The starting design is an antibody Fv, the paired variable domains of a heavy chain (HC) and a light chain (LC), set against a TonB C-terminal domain-containing protein from Flavobacteriales. Every structure and binding effect described here comes from computation, with none measured in a lab.

The target sequence is: MIVENMPAFGPCVRMRGDERHQCTQMEIIKYVSSNTKYPPIAKDAGIQGTVFVYFVVGKNGKVRDVKVLREVDPRLDKEAVRVVESLPTFEPGQQRGKSVSVQYTIPVKFIIR

The starting Fv, numbered sequentially along each chain, is: VH: EVQLLESGGGLVQPGGSLRLSCAASGFTDPALLESWVRQAPGKGLEWVSAIIWFDGSTYYADSVKGRFTISRDNSKNTLYLQMNSLRAEDTAVYYCAKDIFLLDYWGQGTLVTVSS VL: DIQMTQSPSSLSASVGDRVTITCRASQSIRNYLNWYQQKPGKAPKLLIYAANRLQSGVPSRFSGSGSGTDFTLTISSLQPEDFATYYCQQSDIEKPSTFGQGTKVEIK

Structure prediction before any mutation:
Amino acid sequence: MIVENMPAFGPCVRMRGDERHQCTQMEIIKYVSSNTKYPPIAKDAGIQGTVFVYFVVGKNGKVRDVKVLREVDPRLDKEAVRVVESLPTFEPGQQRGKSVSVQYTIPVKFIIR
Amino acid sequence: EVQLLESGGGLVQPGGSLRLSCAASGFTDPALLESWVRQAPGKGLEWVSAIIWFDGSTYYADSVKGRFTISRDNSKNTLYLQMNSLRAEDTAVYYCAKDIFLLDYWGQGTLVTVSS
Amino acid sequence: DIQMTQSPSSLSASVGDRVTITCRASQSIRNYLNWYQQKPGKAPKLLIYAANRLQSGVPSRFSGSGSGTDFTLTISSLQPEDFATYYCQQSDIEKPSTFGQGTKVEIK
């Protein structure tokens, strides 16, 4: 759900509106890309895929309710959950000056080059 | 509650262009994956293209790569397929499909006919 | 591209019959396999994803099995509303996706 000010972390906390929303989206993508560890057994077996992970940024800015929407591979799914659970505490979303919970669904990609 | 409506189909000459649109209503959250799938008259399904909403990643079937471009307008919650250099074999009903929170939604399709 | 070959191309069955449809991939796709149902003049409907996971709202008489290259869709007791064409699809979005040619299930 899109709110007046979306959650933010890192450099995005000083931004507002659409700029903040786009900044946070990019920072999540960068964080996941940099921190996802390809499970060695899955990589050696040639197992690839994109795992879609749901989570909530709560009113306190903490990530909660992390789950895989559709199962892909147990090892990839487990790593996708781990990396999303490792996201830093956000500045929470705001609607009419009140902190609100905001839902996300993001791709966690496992690609063998 | 949730509806997908394709538009932009029609008759076009070989080498011509069309842009298909897929308007979505009843959604409050972005889709995970949005796709175009086509079906030639009397034939089976053929995947055409997909886009991941969150990061903008795009994917194409080899048969359309370089000629078709998938895109979306987030402000209008509308998915597009720009089709250039159309060929007779592109004649088909084109469906849009969206995956939202484990739910699979499809439009009713729009017919594209490529003929002289 | 990965070719998906379905068998049979068509079949005739009676209400209550157990129906099996097979799908073979030209190379291993592990469990990246969807099954769809399509009725004439209608859009496809997703039945099974990840080879054996039942989509929400789909009756439990539908099931999927297999991994690697060989996959099966089973309808345990065919109902009147199950007369349709069924498609398998390679579902790994990082590769060009492909559908099988379809299997038409008709009334005997």

The HC lies across the target's strands and a neighboring helix. HC Leu32 and Ile52 rest on target Phe52, while HC Phe54 reaches helix residues Gln25, Ile28 and Ile29 and strand residues Tyr104, Ile106 and Pro107. HC Asp55 and Asp99 form salt bridges with target Lys109 and Arg70, respectively. The LC meets the target around Thr50 and along the loop from Glu71 to Asp73. Each variant is made from, and compared with, the best design so far, called the working design.

What does LC S97Y do in CDR-L3? Computed binding goes down, and the starting design stays. Neither serine nor tyrosine holds a steady contact with the target, but nearby LC Ile93 loses its packing against target Thr50. The larger ring may disturb the loop indirectly.

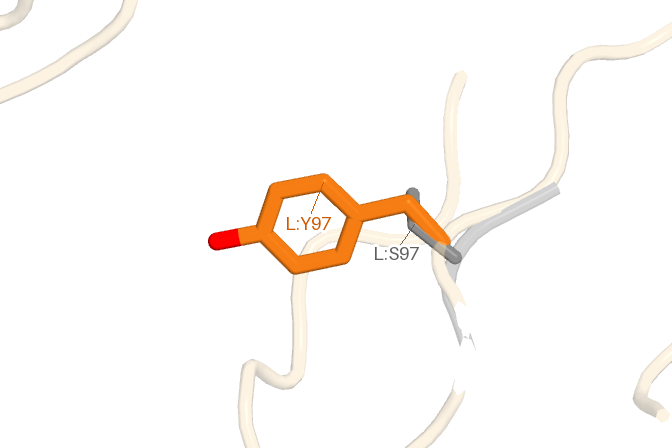
LC S97Y, with the old binder overlaid on the new pose, the old side chain gray and the new one orange; target residues, blue in these close-ups, are too distant to appear. Throughout, dashed lines are the polar contacts of just the one model drawn; the text counts only contacts that most of the models share.

How do HC L32P, HC I100F and LC P96G fare together? The predicted effect is strongly positive, and this becomes the working design. HC Pro32 keeps leucine's contact with target Phe52 and adds Thr105. The other two positions have no steady target contact before or after. HC Phe101, however, leaves target Tyr54 for Phe52, Leu69 and Arg70, while LC Ile93 comes off target Thr50. Better seating of the loops around target Phe52 is a plausible explanation, though this variant cannot divide the credit among its mutations.

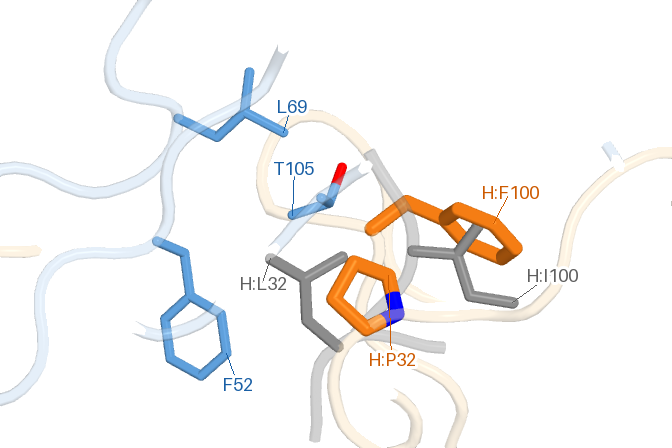
HC L32P and I100F, with target Phe52, Leu69 and Thr105.

Does the shorter acid in LC E94D make a difference? It is computed to be favorable and is carried forward. In the working design, LC Glu94 only grazes target Thr50, Lys109 and Ile111. Aspartate packs against target Gly49 and hydrogen-bonds to both the backbone and side chain of Thr50. With one methylene fewer, it seems to hold the same charge at a better distance from this strand.

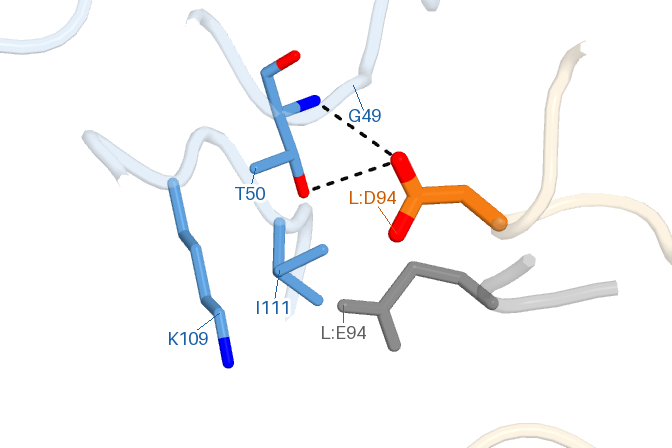
LC E94D, with target Gly49, Thr50, Lys109 and Ile111.

What happens with HC D29L, HC F54L and LC N31D? The variant is much less likely to bind, by the model, and is dropped. HC Leu29 touches target Gln103 but loses aspartate's hydrogen bonds to that residue and the Met1 backbone. HC Leu54 gives up phenylalanine's packing with target Ile28 and Tyr104, along with a backbone hydrogen bond to Gln25. LC position 31 has no steady contact either way. HC Trp53 picks up target Gln25 and Tyr104, apparently without making up for the losses.

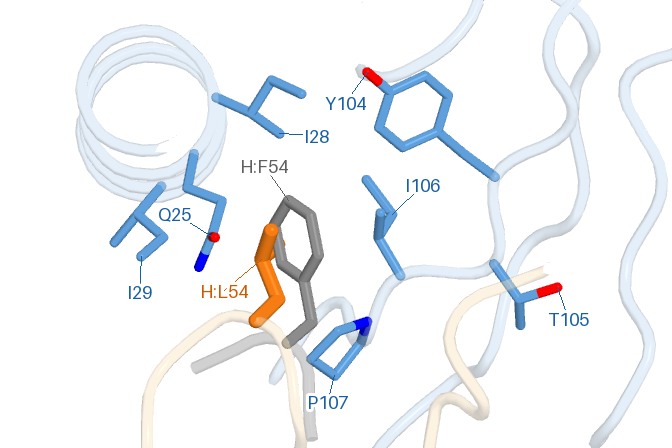
HC F54L, with target Gln25, Ile28, Ile29 and Tyr104 through Pro107.

And the combination of HC S57Y, HC F101K and LC R30Y? Computed binding falls sharply, so none is kept. The pose shifts, and HC Tyr57 only brushes target Lys109, where serine made a hydrogen bond. HC Lys101 holds none of phenylalanine's contacts with target Phe52, Leu69, Arg70 and Thr105. LC Tyr30 hydrogen-bonds to target Asp73 and reaches Ile47, but being neutral, it cannot keep arginine's salt bridge to Asp73. Any of these changes could contribute.

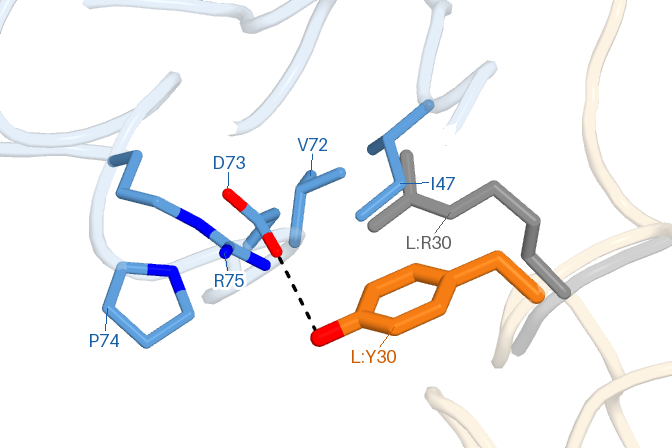
LC R30Y, with the old binder overlaid on the new pose, beside target Ile47 and Val72 through Arg75.

Where do HC D29F, I52V and F54L lead? Together they are computed to be highly unfavorable and are set aside. HC Phe29 rests on target Gln103 without aspartate's hydrogen bonds, and HC Val52 still touches target Phe52 and Pro107. HC Leu54 keeps target Ile28 this time, but again loses Tyr104 and the backbone bond to Gln25. Leucine may be too small for the space between helix and strand, although both variants carrying it also remove HC Asp29.

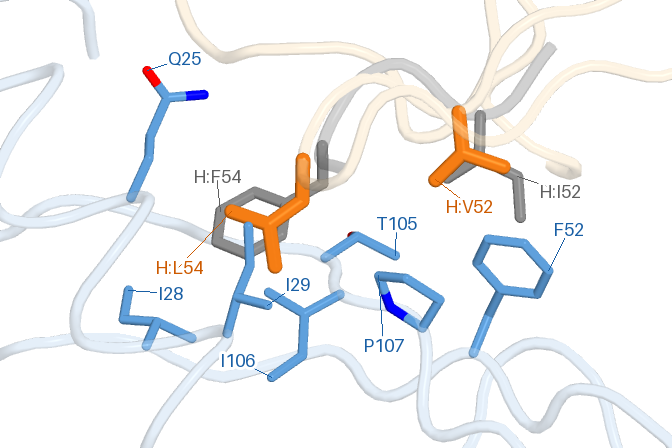
HC F54L and I52V, with target Gln25, Ile28, Ile29, Phe52 and Thr105 through Pro107.

What about HC D29E, F54G and D55G? The predicted effect is large and negative, leaving the working design unchanged. In a shifted pose, HC Glu29 trades target Met1 and Gln103 for hydrogen bonds to His21 and Gln25 and packing on Tyr104. HC Gly54 retains only a faint touch on target Ile29. HC Gly55 loses the salt bridge to target Lys109 and the packing on Ile29 and Pro107. Two glycines strip CDR-H2 of much of its contact surface and probably loosen it too.

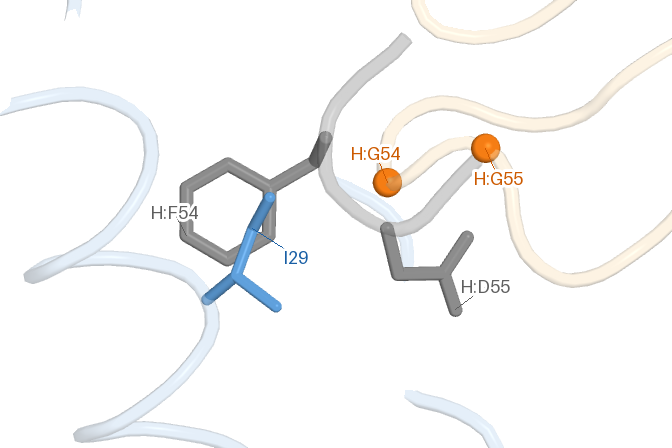
HC F54G and D55G, with the old binder overlaid on the new pose, near target Ile29.

How does the larger side chain of HC A31L fare? Computed binding goes down, and alanine stays. Neither residue steadily touches the target. LC Tyr32 loses its packing on target Val72, but the contacts offer no clear explanation for the result.

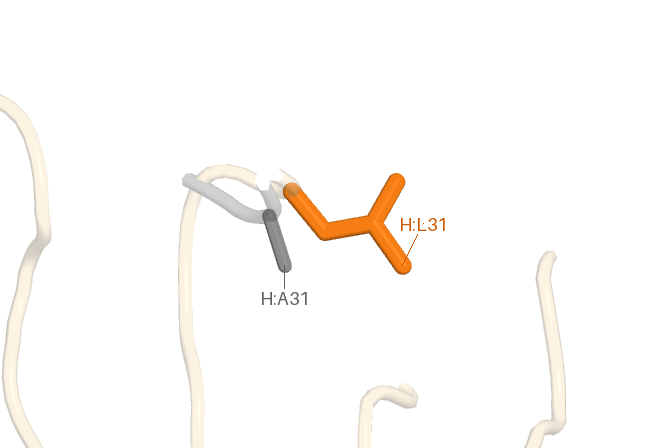
HC A31L, with no target residue near enough to be drawn.

What comes of removing a side chain with LC S91G? Computed binding is essentially unchanged, so the working design keeps serine. Where serine had no steady contact, glycine makes a backbone hydrogen bond to target Arg70. LC Tyr32 also leaves target Val72 to pack against and hydrogen-bond with Arg70. New hydrogen bonds need not bring a net gain, perhaps because exposed polar groups must give up water to form them.

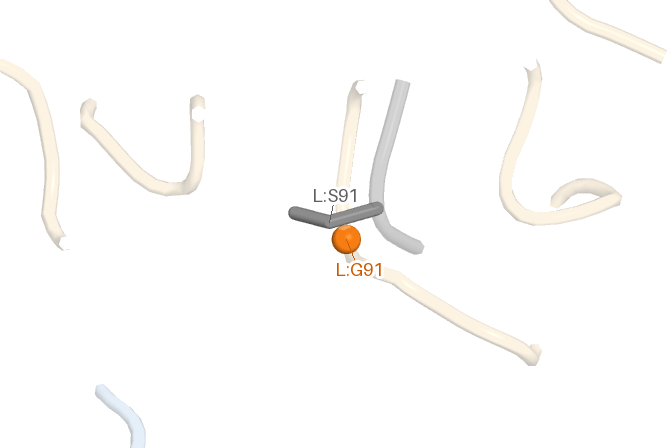
A close-up of LC S91G.

What does HC I52V do on its own? By the model, this variant is less likely to bind, and it is not kept. Valine touches target Phe52 and Pro107, just as isoleucine does, and HC Trp53 gains a contact with target His21. Valine is one carbon smaller, so it may fill the same hydrophobic space less snugly.

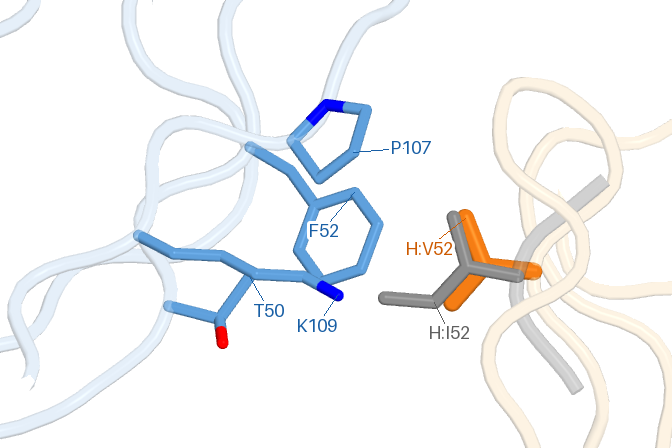
HC I52V, with target Thr50, Phe52, Pro107 and Lys109.

What follows from HC I52F, Y59H and D99G? Computed binding drops steeply, and all three are discarded. HC Phe52 still meets target Phe52 and Pro107, but the pose shifts. HC His59 loses tyrosine's marginal contacts with target Thr50 and Lys109, and HC Gly99 cannot make aspartate's salt bridge to target Arg70. The hydrogen bond from HC Ser57 to target Lys109 also disappears. Crowding by the new ring and the missing charge are both possible causes.

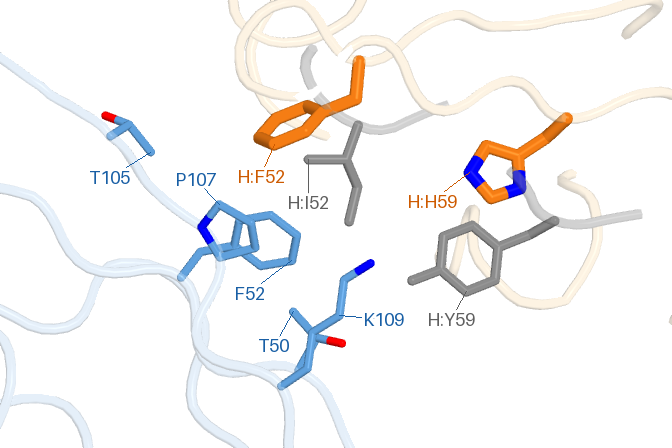
HC I52F and Y59H, with target Thr50, Phe52, Thr105, Pro107 and Lys109.

How do HC I52T, D55E and D99E play out? The predicted effect is strongly negative, and the variant is dropped. The model cannot place it reliably, so its contacts are unknown. Threonine puts a hydroxyl where isoleucine met target Phe52 and Pro107, and the glutamates lengthen the acids that paired with target Lys109 and Arg70. Keeping a charge may not preserve the geometry of a salt bridge, but no single mutation can be blamed.

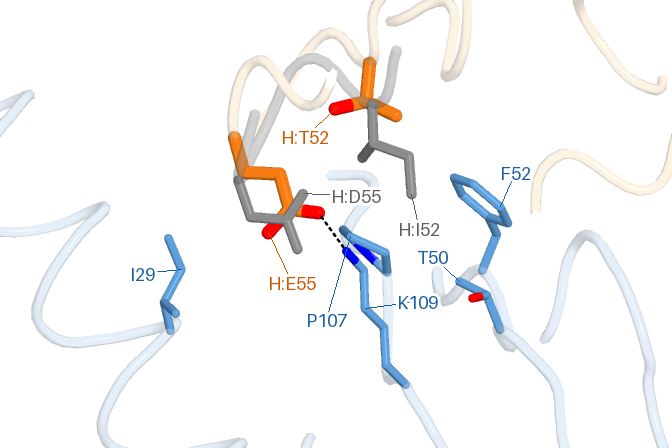
HC D55E and I52T, with target Ile29, Thr50, Phe52, Pro107 and Lys109.

What if HC P32L restores the original leucine? The reversal is computed to be unfavorable, so proline stays. Leucine keeps target Thr105 but loses Phe52, and HC Asp29 no longer packs on target Met1. This isolates one of the three mutations adopted together earlier and shows that proline helps in the working design. Its ring restricts the backbone, which may hold CDR-H1 in a shape suited to the target's strands.

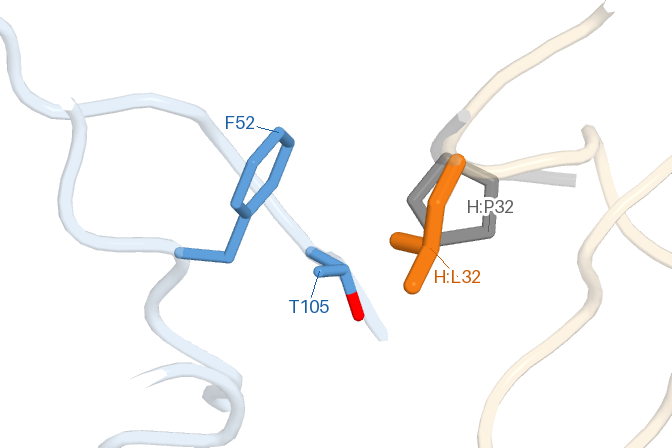
HC P32L, with target Phe52 and Thr105.

How does an acid near target Arg70 behave, as in HC F101E? Computed binding goes down, and phenylalanine remains. The ring packs against target Phe52, Leu69, Arg70 and Thr105, whereas glutamate only skims Leu69 and Arg70 and forms no salt bridge. Despite the arginine, this patch seems to call for a broad nonpolar surface.

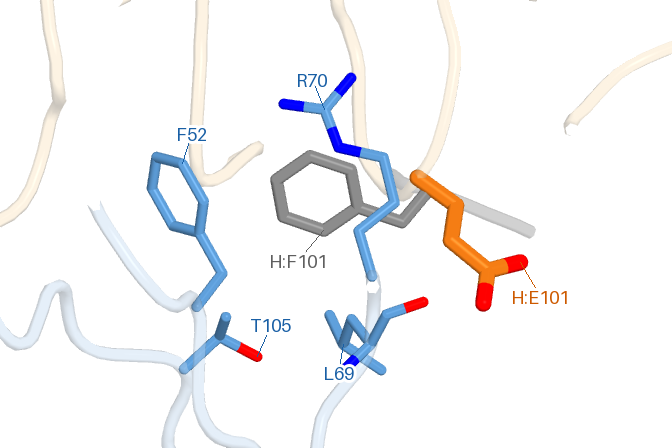
HC F101E, with target Phe52, Leu69, Arg70 and Thr105.

What do HC I52Y, HC Y59D and LC Y32W do together? They make the Fv far less likely to bind, by the model, and are not kept. No dependable pose emerges. Larger side chains replace HC Ile52, which lay on target Phe52 and Pro107, and LC Tyr32, which lay on target Val72, while an acid takes a position that only brushed target Thr50 and Lys109. Crowding is conceivable, but there are no reliable contacts to confirm it.

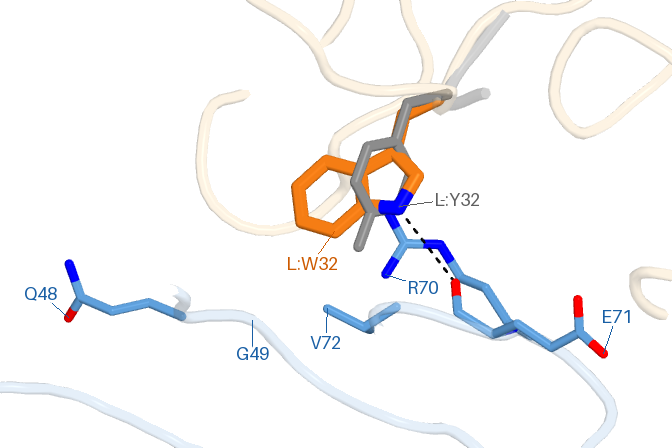
LC Y32W, with target Gln48, Gly49 and Arg70 through Val72.

What about aspartate in CDR-H3, with HC F101D? The predicted effect is negative, and the working design stands. Of the patch that phenylalanine covered, aspartate only grazes target Leu69. Like glutamate, and like lysine in the earlier combination, it fails to replace the ring's packing. That suggests charge of either sign is a poor fit here.

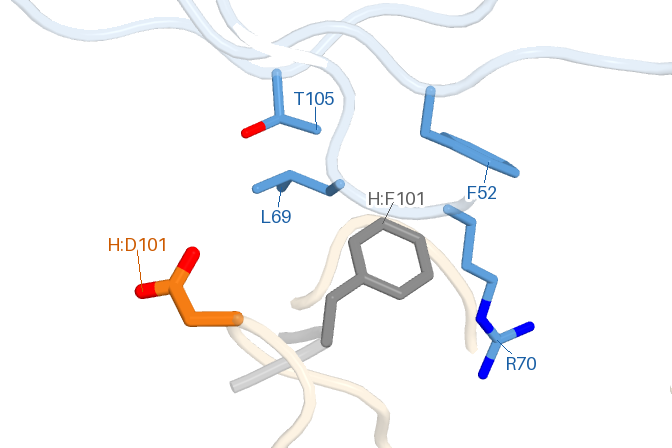
HC F101D, with target Phe52, Leu69, Arg70 and Thr105.

What does swapping an acid for methionine do in HC E34M? Computed binding goes up, and the mutation joins the working design. Neither side chain steadily contacts the target, but CDR-H1 engages it differently. HC Pro30 gains packing on target Tyr104 and Thr105 and a backbone hydrogen bond to Thr105, while HC Asp29 releases target Met1 and LC Tyr32 stops packing on target Val72. Methionine may sit more comfortably than a charge at the base of the loop, helping it settle against the strand.

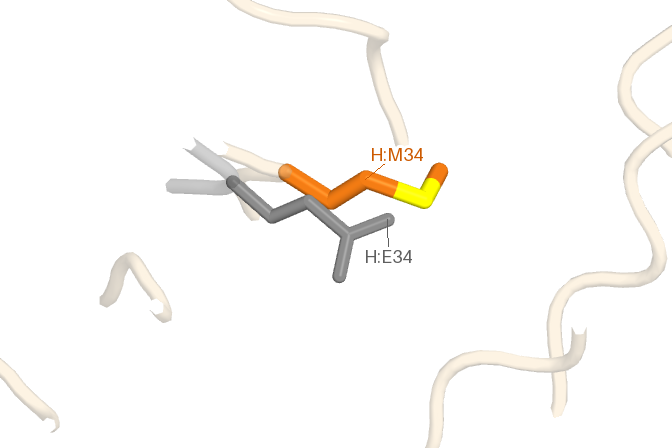
HC E34M, with no target residue near enough to be drawn.

The best design overall carries HC L32P, E34M and I100F with LC E94D and P96G. By the model, it is far more likely to bind than the start, and its interface is predicted with confidence.

Its sequence is: VH: EVQLLESGGGLVQPGGSLRLSCAASGFTDPAPLMSWVRQAPGKGLEWVSAIIWFDGSTYYADSVKGRFTISRDNSKNTLYLQMNSLRAEDTAVYYCAKDFFLLDYWGQGTLVTVSS VL: DIQMTQSPSSLSASVGDRVTITCRASQSIRNYLNWYQQKPGKAPKLLIYAANRLQSGVPSRFSGSGSGTDFTLTISSLQPEDFATYYCQQSDIDKGSTFGQGTKVEIK

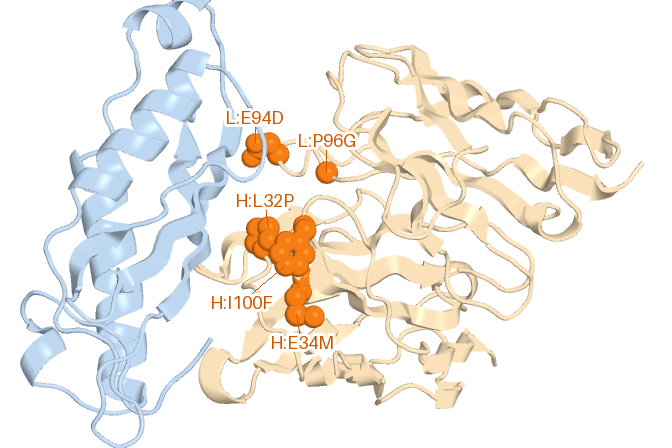
The final complex, with the target pale blue, the binder pale orange and the side chains that differ from the start as orange spheres.

So what does this target want? The predictions favor close nonpolar packing around target Phe52: proline at HC 32, isoleucine at HC 52 and phenylalanine at HC 101, which also covers target Leu69 and Arg70. Each does better than the single substitutions tried there. They also favor keeping HC Phe54 between the target's helix and strand, although it was only ever changed alongside other residues.

At the edges, the modelled interface uses short polar side chains, with LC Asp94 bonding to target Thr50, and HC Asp55 and Ser57 meeting target Lys109. Of these, only Asp94 was tested alone. Behind the interface, methionine is favored over glutamate at HC 34, seemingly because it helps HC Pro30 reach target Thr105.

The predictions argue against charge at HC 101, trimming HC Ile52, and adding bulk at HC 31 or LC 97. With less certainty, they also discourage shrinking HC Phe54 or putting an aromatic ring at HC 52.